# Side-chain changes in a nanobody against a histidine kinase

The target was a histidine kinase from Betaproteobacteria, possibly a single domain of it.

Target sequence: MAIGFYCNREVVITEPGTNVLEAAQLMRQYHVGTLVVAEKVDGIVRPKGIVTDRDLVLGVMAADLKPDTILVSDIMPDSLYTVRDEESVSETMRIMRSHGVRRILVVDWQGGLQGIVSVDDLIALLTEEMQELAKLIAREQERERATRK

Starting nanobody, numbered sequentially rather than by an antibody scheme: DVQLVESGGGLVQPGGSLRLSCAYSGSIDRLASSDWYRQAPGKERELVAGIEVSIDGGADSTNYADSVKGRFTISRDSAKNTVYLQMNSLKPEDTAVYYCNALVRAKSAKILYWGQGTQVTVSS

This is the structural model for those sequences.
Amino acid sequence: MAIGFYCNREVVITEPGTNVLEAAQLMRQYHVGTLVVAEKVDGIVRPKGIVTDRDLVLGVMAADLKPDTILVSDIMPDSLYTVRDEESVSETMRIMRSHGVRRILVVDWQGGLQGIVSVDDLIALLTEEMQELAKLIAREQERERATRK
Amino acid sequence: DVQLVESGGGLVQPGGSLRLSCAYSGSIDRLASSDWYRQAPGKERELVAGIEVSIDGGADSTNYADSVKGRFTISRDSAKNTVYLQMNSLKPEDTAVYYCNALVRAKSAKILYWGQGTQVTVSS
Repeated sequence: MAIGFYCNREVVITEPGTNVLEAAQLMRQYHVGTLVVAEKVDGIVRPKGIVTDRDLVLGVMAADLKPDTILVSDIMPDSLYTVRDEESVSETMRIMRSHGVRRILVVDWQGGLQGIVSVDDLIALLTEEMQELAKLIAREQERERATRK
Repeated sequence: DVQLVESGGGLVQPGGSLRLSCAYSGSIDRLASSDWYRQAPGKERELVAGIEVSIDGGADSTNYADSVKGRFTISRDSAKNTVYLQMNSLKPEDTAVYYCNALVRAKSAKILYWGQGTQVTVSS
């Protein structure tokens, strides 16, 4: 199963020069815990970073800094983790585990942003798959009983 | 929230034409850009055409992949909240699932939306 098929394709994008107060307001307005810092170059939306509500808490509030004086680029993590849209769900989970991230960006072969995947998205997907297996087992048992003689 | 719905795909003979539509549920007046991509079986997703909306009211900027220049035209109709891809002189190698996206302005942010895709098949 290719991760690009299951990723969240609605992504809130901001710029490095957005201050943290605006970032928090965007998170509140659009009901998201994550903003992607990206720019469009030659027709391609290229991600540069991710900032989360936890980054705002730890990088600004916990440091007793004024949010309107701090830019997203000042606090966002140095590392950006991505997977290709054709990558499997299993490999995506392995990559997320190996880097200790709860969210990962999905990109195409040119590095163009396709979407975002969270641990919550993966749990929901795996729960659906487990339920389909339970239905398969119930159907197999039903058929076995119907053919007994 | 903005939803993107592609339509206009289908089966067409080589040399034929199709017009794909990418309809937005929100106001297209805030559109920053929209792009059409395609992905053929076993191939990488590729950019086909893009439109950039001028901030200061000037003409929109368009670009095209070399493989479709002169055959495909991207345009928009703000009154209908729709971006179009007019595909002429279709070839079998144009067979793919076509996806649209939109980058929509929202205060100091932009929101990226992707459609679900529409199948285009060019076959005799």

All structures and binding effects here were computed, not measured, and may be mistaken.

## Mutant 1: R30→G, L103→F, A106→L, L112→Y

With R30→G in CDR1 and L103→F, A106→L and L112→Y in CDR3, the nanobody ranked far worse than its parent, the starting design. Binder L112 had made a backbone hydrogen bond with target V11 while resting against target I13 and L113, and binder A106 had leaned on target Y30. The mutant could not be placed reliably. Larger side chains may have crowded CDR3, though no single change could be blamed.

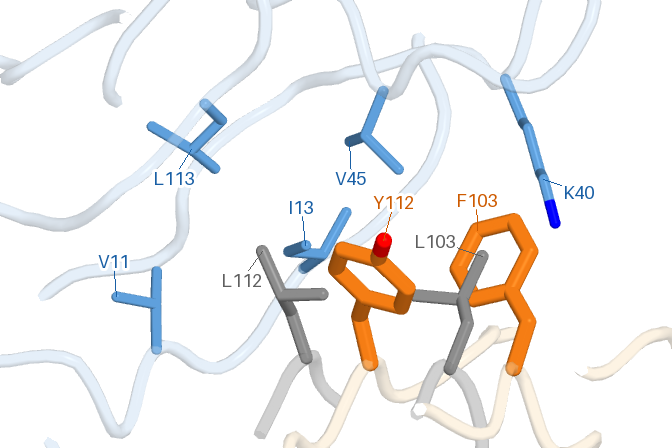
Binder L112→Y and L103→F near target V11, I13, K40, V45 and L113, with old side chains gray, new ones orange and target residues blue. Only one of the repeated predictions is pictured each time, with dashes for its possible hydrogen bonds; the text goes by what most predictions agree on, which may be fewer bonds.

## Mutant 2: D35→P, L103→F, S108→T, Y113→V

Combining D35→P in CDR1 with L103→F, S108→T and Y113→V in CDR3 was expected to reduce affinity sharply. In the parent, binder D35 formed a salt bridge with target K40, binder S108 hydrogen-bonded to target E22, and binder Y113 lay against target E10. No dependable complex emerged. Proline cannot keep that salt bridge and restricts the backbone, making it one plausible contributor.

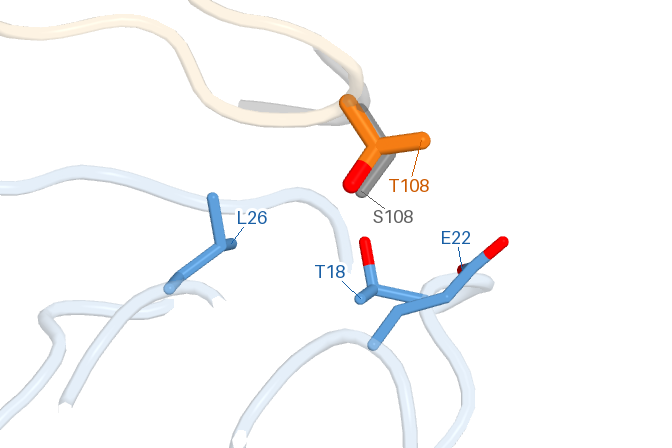
Binder S108→T beside target T18, E22 and L26.

## Mutant 3: S108→V, I111→F

The CDR3 pair S108→V and I111→F ranked worse than the parent. Valine gave up the hydrogen bond to target E22, instead packing against target E22 and L26 and bonding to T14 through its backbone. Phenylalanine kept the contact with target Y30 and added V12. In the framework, however, binder Y37 lost its hydrogen bond to target G43, and binder R45 lost those to target W109 and Q114. The new contacts apparently did not make up for what was disturbed.

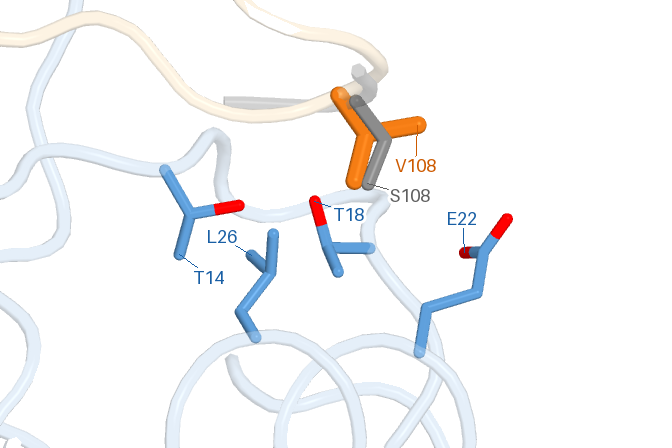
Binder S108→V with target T14, T18, E22 and L26.

## Mutant 4: D35→Y, K107→M, K110→L, L112→F

This mutant carried D35→Y in CDR1 plus K107→M, K110→L and L112→F in CDR3, and was much less likely to bind, by the model. It removed the acid paired with target K40 and the lysine bonded to target Q29. It also altered both residues whose backbones paired with target V11 and I13. Losing polar partners may have hurt, but the pose was too uncertain to tell.

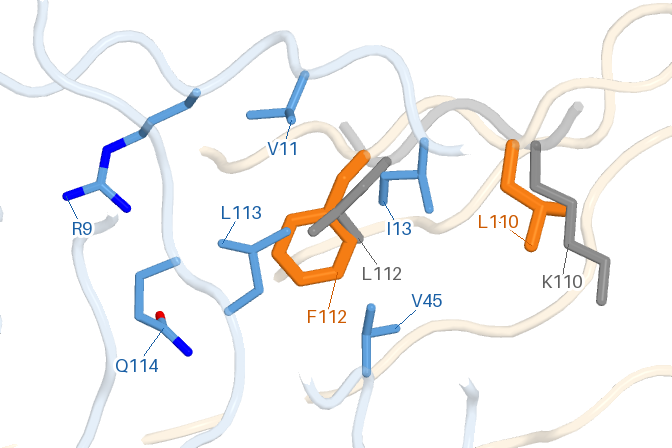
Binder L112→F and K110→L among target R9, V11, I13, V45, L113 and Q114.

## Mutant 5: R30→F, S33→R, S34→R, Y113→W

A far weaker binder was expected from R30→F, S33→R and S34→R in CDR1 together with Y113→W in CDR3. Binder S33 had hydrogen-bonded to target K40, with binder S34 just within reach of it. Two arginines beside that lysine could have repelled it, and tryptophan may have fitted poorly against target E10. Without a trustworthy pose, both remained guesses.

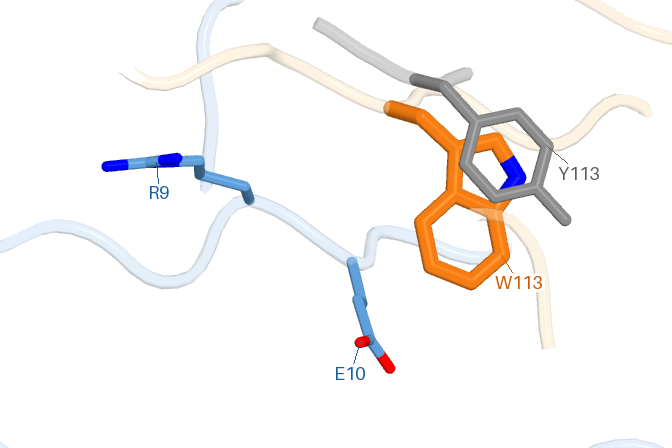
Binder Y113→W next to target R9 and E10.

## Mutant 6: E52→P, S108→T, K110→R, Y113→E

E52→P in CDR2, with S108→T, K110→R and Y113→E in CDR3, was expected to reduce affinity. Proline removed a salt bridge to target K40, and threonine only grazed target E22, where serine had made a hydrogen bond. Binder R110 kept the backbone bond to target I13 and packed against it. Binder E113 still met target E10, but now as one acid against another. The lost bridge and this repulsion were both plausible costs.

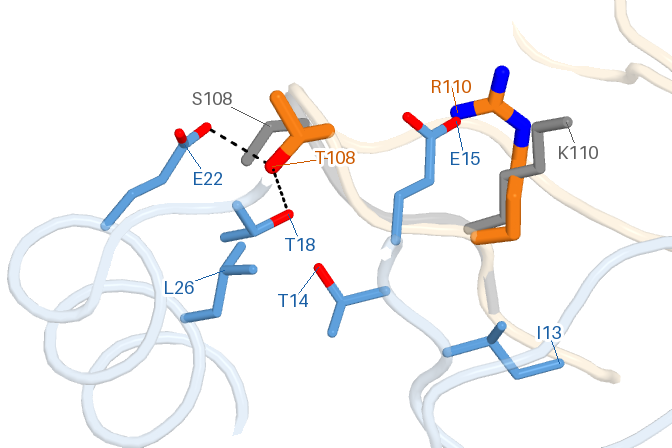
Binder K110→R and S108→T near target I13, T14, E15, T18, E22 and L26.

## Mutant 7: S33→P, L103→F, A106→Y, L112→S

Changing CDR1 by S33→P and CDR3 by L103→F, A106→Y and L112→S gave a design that ranked far worse. Proline lacked the hydroxyl of the serine that had bonded to target K40. Tyrosine put a large ring where alanine had met target Y30, and serine shortened the side chain that had covered target I13 and L113. No reliable pose was found, and the effects could not be separated.

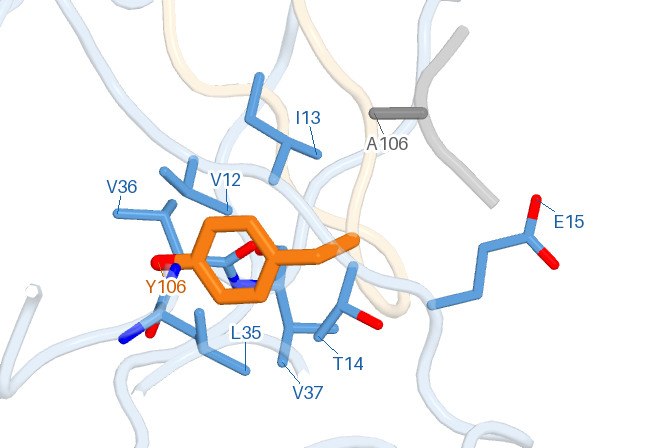
Binder A106→Y laid onto the parent's pose, with target V12, I13, T14, E15, L35, V36 and V37.

## Mutant 8: I28→F, S108→G

Together, I28→F in CDR1 and S108→G in CDR3 were expected to enhance affinity, and this mutant became the parent. Binder position 28 had no lasting target contact before or after. Glycine lost the hydrogen bond to target E22 and only brushed target T14, T18 and L26, so the contacts did not explain the gain. Glycine may have eased the loop's turn, although neither change was tested alone.

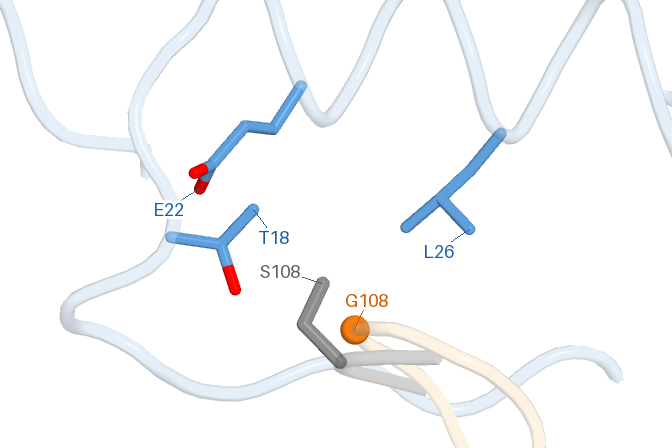
Binder S108→G beside target T18, E22 and L26.

## Mutant 9: A109→G

On its own, A109→G in CDR3 ranked better and was carried forward. Alanine had rested on target L26, whereas glycine made only glancing contact with target I13, T14 and L26. Next door, binder K110 gained a salt bridge to target E15, while binder L112 lost contact with target V45. A second consecutive glycine probably gave the backbone freedom to bring that lysine to its partner.

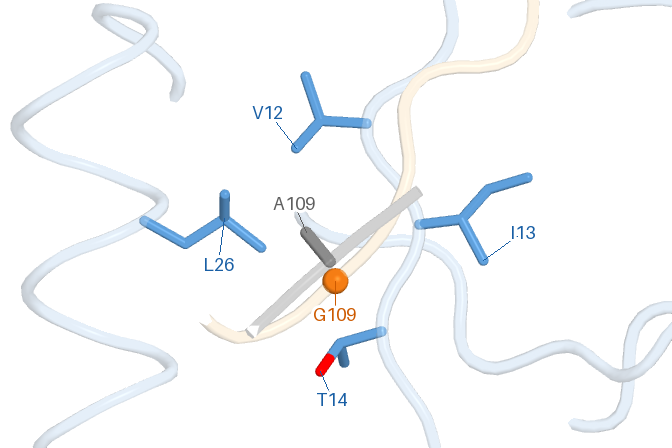
Binder A109→G with target V12, I13, T14 and L26.

## Mutant 10: S33→F, D35→N, L112→Y, Y113→F

By the model, S33→F and D35→N in CDR1 with L112→Y and Y113→F in CDR3 made binding much less likely. Both CDR1 residues had been polar partners of target K40, and asparagine, though similar to aspartate in shape, has no charge for a salt bridge. Tyrosine may also have been too bulky for leucine's place against target I13 and L113. The mutant's own contacts could not be established.

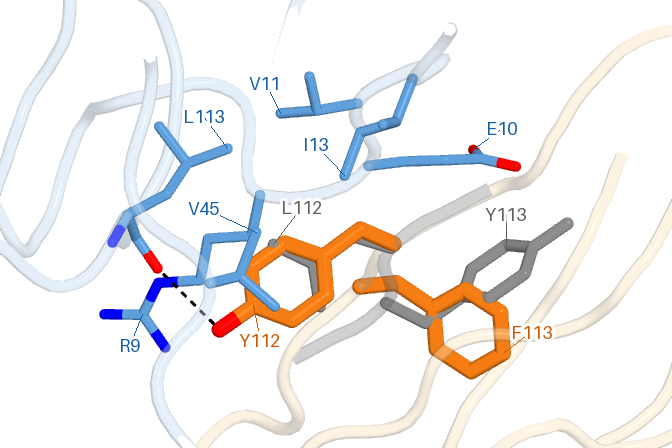
Binder L112→Y and Y113→F near target R9, E10, V11, I13, V45 and L113.

## Mutant 11: G109→R, L112→K

The CDR3 changes G109→R and L112→K were expected to reduce affinity greatly. Arginine replaced a flexible glycine lying close to target I13, T14 and L26. Lysine brought a charge to the hydrophobic patch of target I13 and L113, where shedding its water would be costly. Either could explain why no convincing complex was predicted.

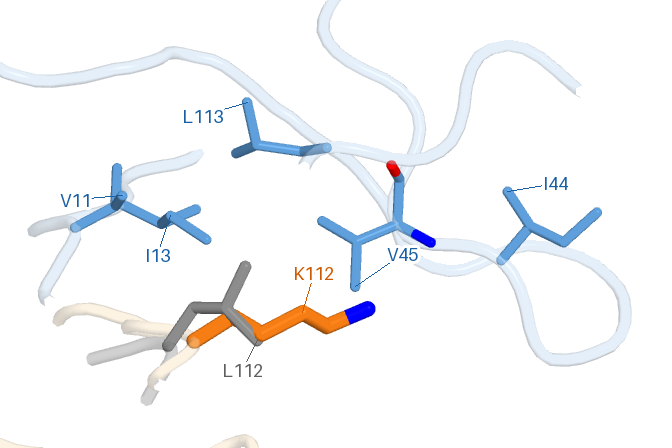
Binder L112→K laid onto the parent's pose, with target V11, I13, I44, V45 and L113.

## Mutant 12: S33→Y, I51→E, L103→Y, L112→S

Carrying S33→Y in CDR1, I51→E in CDR2, and L103→Y and L112→S in CDR3, this mutant was expected to be a stronger binder and became the parent. Binder Y33 traded a hydrogen bond to target K40 for packing against K40 and V45. Binder position 103 shifted from target K40 to I13 and V45, while binder E51 only skimmed K40. Binder S112 kept the backbone bond to target V11 but gave up leucine's packing. In the framework, binder Y37 and R45 lost hydrogen bonds, and binder N63 settled against target G43.

The tyrosines seemed to take over the hydrophobic patch as position 112 shrank. That might explain why L112→S fared differently here than in mutant 7, though the gain belonged to the four changes as a set.

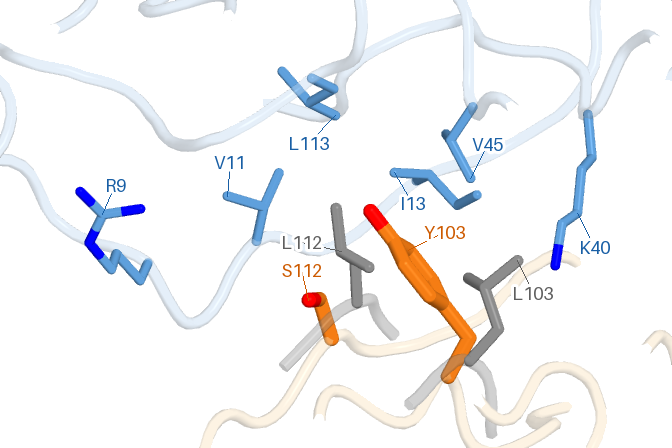
Binder L112→S and L103→Y among target R9, V11, I13, K40, V45 and L113.

## Mutant 13: Y33→K, Y103→F, K110→Q, S112→E

Y33→K in CDR1, with Y103→F, K110→Q and S112→E in CDR3, ranked far worse than the new parent. Lysine put a like charge where a ring had covered target K40, and glutamine could not keep the salt bridge to target E15. Glutamate added an acid beside target V11, and the ring over target I13 and V45 lost its hydroxyl. With the pose unresolved, their shares of the damage were unclear.

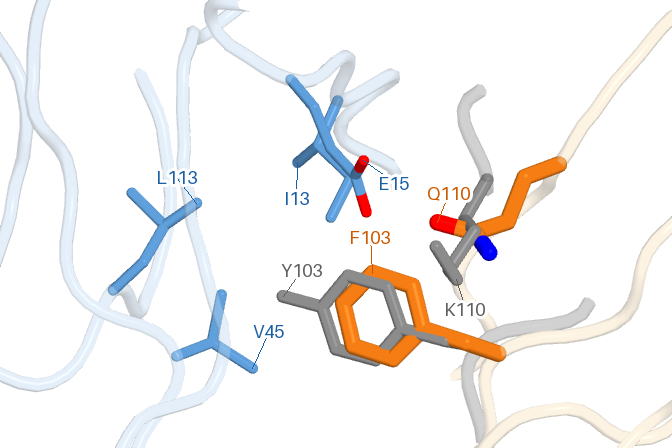
Binder K110→Q and Y103→F laid onto the parent's pose, with target I13, E15, V45 and L113.

## Mutant 14: K110→L

The single CDR3 change K110→L was expected to give a weaker binder. The backbone bond to target I13 survived, but the packing against I13 and the salt bridge to target E15 disappeared. Binder Y33 also lost touch with target V45, and binder N63 with target G43. Lysine apparently did two jobs, laying its hydrocarbon stem on the isoleucine and offering its charged tip to the glutamate.

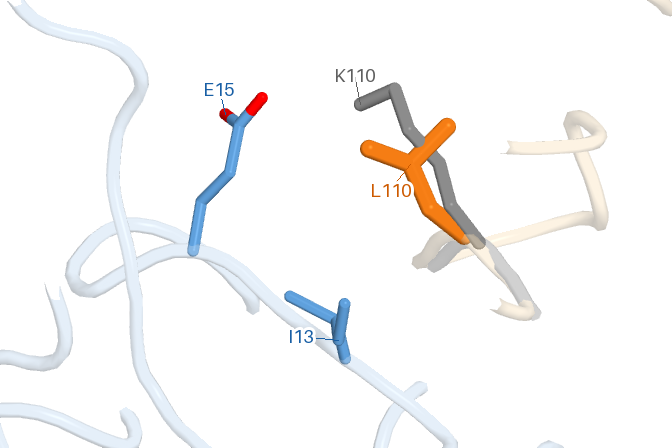
Binder K110→L beside target I13 and E15.

## Mutant 15: Y113→P

With only Y113→P, at the end of CDR3, the nanobody was far less likely to bind, by the model. Tyrosine had lain against target E10, and the mutant had no well-defined pose. Beyond removing the aromatic ring, proline may have bent the strand that let neighboring binder S112 pair with target V11.

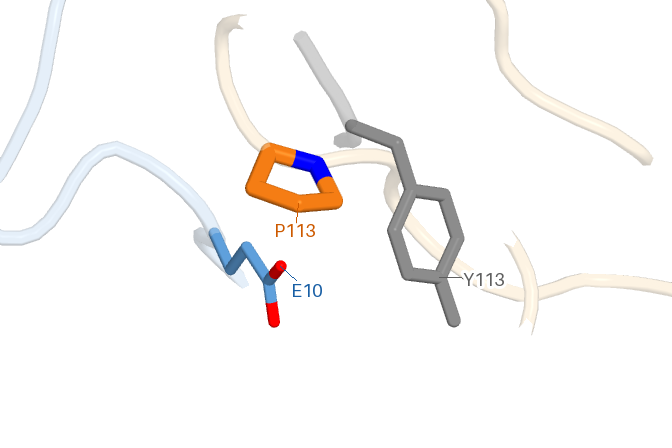
Binder Y113→P laid onto the parent's pose, with target E10.

## Mutant 16: Y33→L

Y33→L in CDR1 ranked worse than the parent. Leucine still packed against target K40 but no longer reached target V45. Since no other contact changed, the tyrosine's advantage probably lay in being long and broad enough to span both residues.

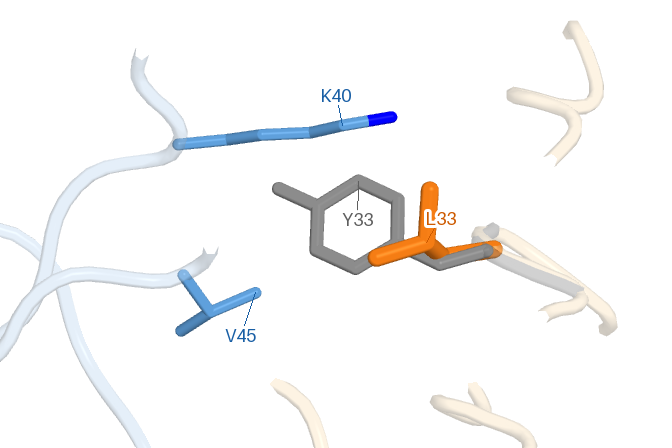
Binder Y33→L next to target K40 and V45.

## Mutant 17: Y103→Q, G108→D

A large reduction in affinity was expected from Y103→Q and G108→D, both in CDR3. Glutamine replaced the ring covering target I13 and V45 with a polar side chain. Aspartate replaced a glycine whose backbone bonded to target T14, and may have stiffened the turn or been repelled by target E22. No pose was firm enough to test either idea.

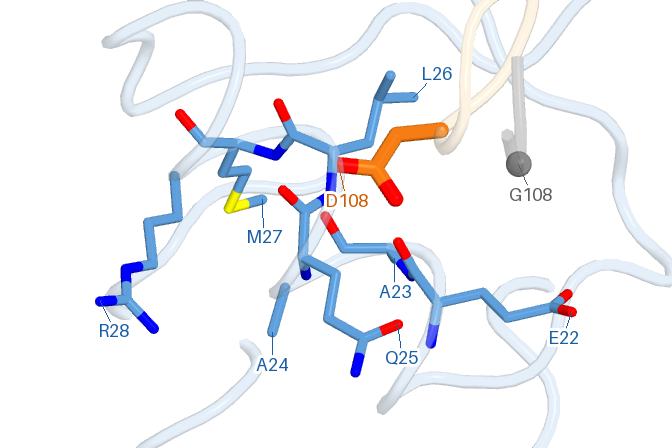
Binder G108→D laid onto the parent's pose, with target residues E22 through R28.

## Mutant 18: K107→R

K107→R in CDR3 ranked about the same as the parent, which was kept. Lysine and arginine alike made only faint contact with target E22, Q25 and L26. Binder S112 picked up packing against target V11, with no evident benefit. Swapping one long, positive side chain for another seemed to matter little at this edge of the interface.

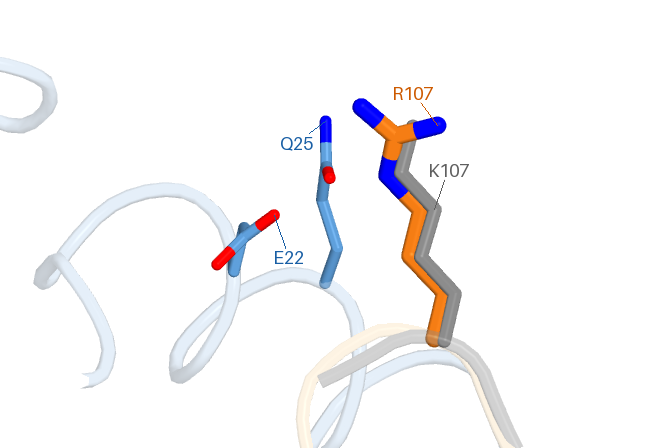
Binder K107→R near target E22 and Q25.

## The final design and what the predictions favored

Mutant 12 was the best design overall and ranked far better than the start, with a confidently predicted interface. It carried I28→F, S33→Y, I51→E, L103→Y, S108→G, A109→G and L112→S.

Final sequence: DVQLVESGGGLVQPGGSLRLSCAYSGSFDRLAYSDWYRQAPGKERELVAGEEVSIDGGADSTNYADSVKGRFTISRDSAKNTVYLQMNSLKPEDTAVYYCNAYVRAKGGKISYWGQGTQVTVSS

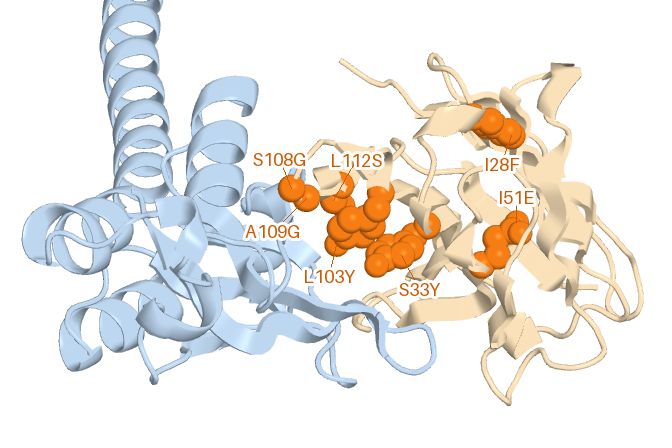
The whole final complex, with the target pale blue, the binder pale orange and side chains that differ from the start as orange spheres.

The predictions favored a CDR3 that paired with the target's strand, backbone to backbone, through binder positions 110 and 112. Lysine suited 110 because it also reached target I13 and E15. Glycine was preferred at binder 109, and possibly at 108, where it arrived with another change. Tyrosines at binder 33 and 103 covered target K40, V45 and I13, and serine at 112 was favored only in their company.

Around this core, the best design kept binder D35 paired with target K40 and binder E44 with target R84. Binder A106 and I111 lay against target Y30, binder Y113 against target E10, and binder W114 against target R9 and Q114.

Single changes argued against proline at binder 113 and leucine at 33 or 110. Less certainly, because they came in combinations, the predictions also disfavored removing the acid at 35, placing positive charges near target K40, enlarging 106, and putting aromatic or charged side chains at 112.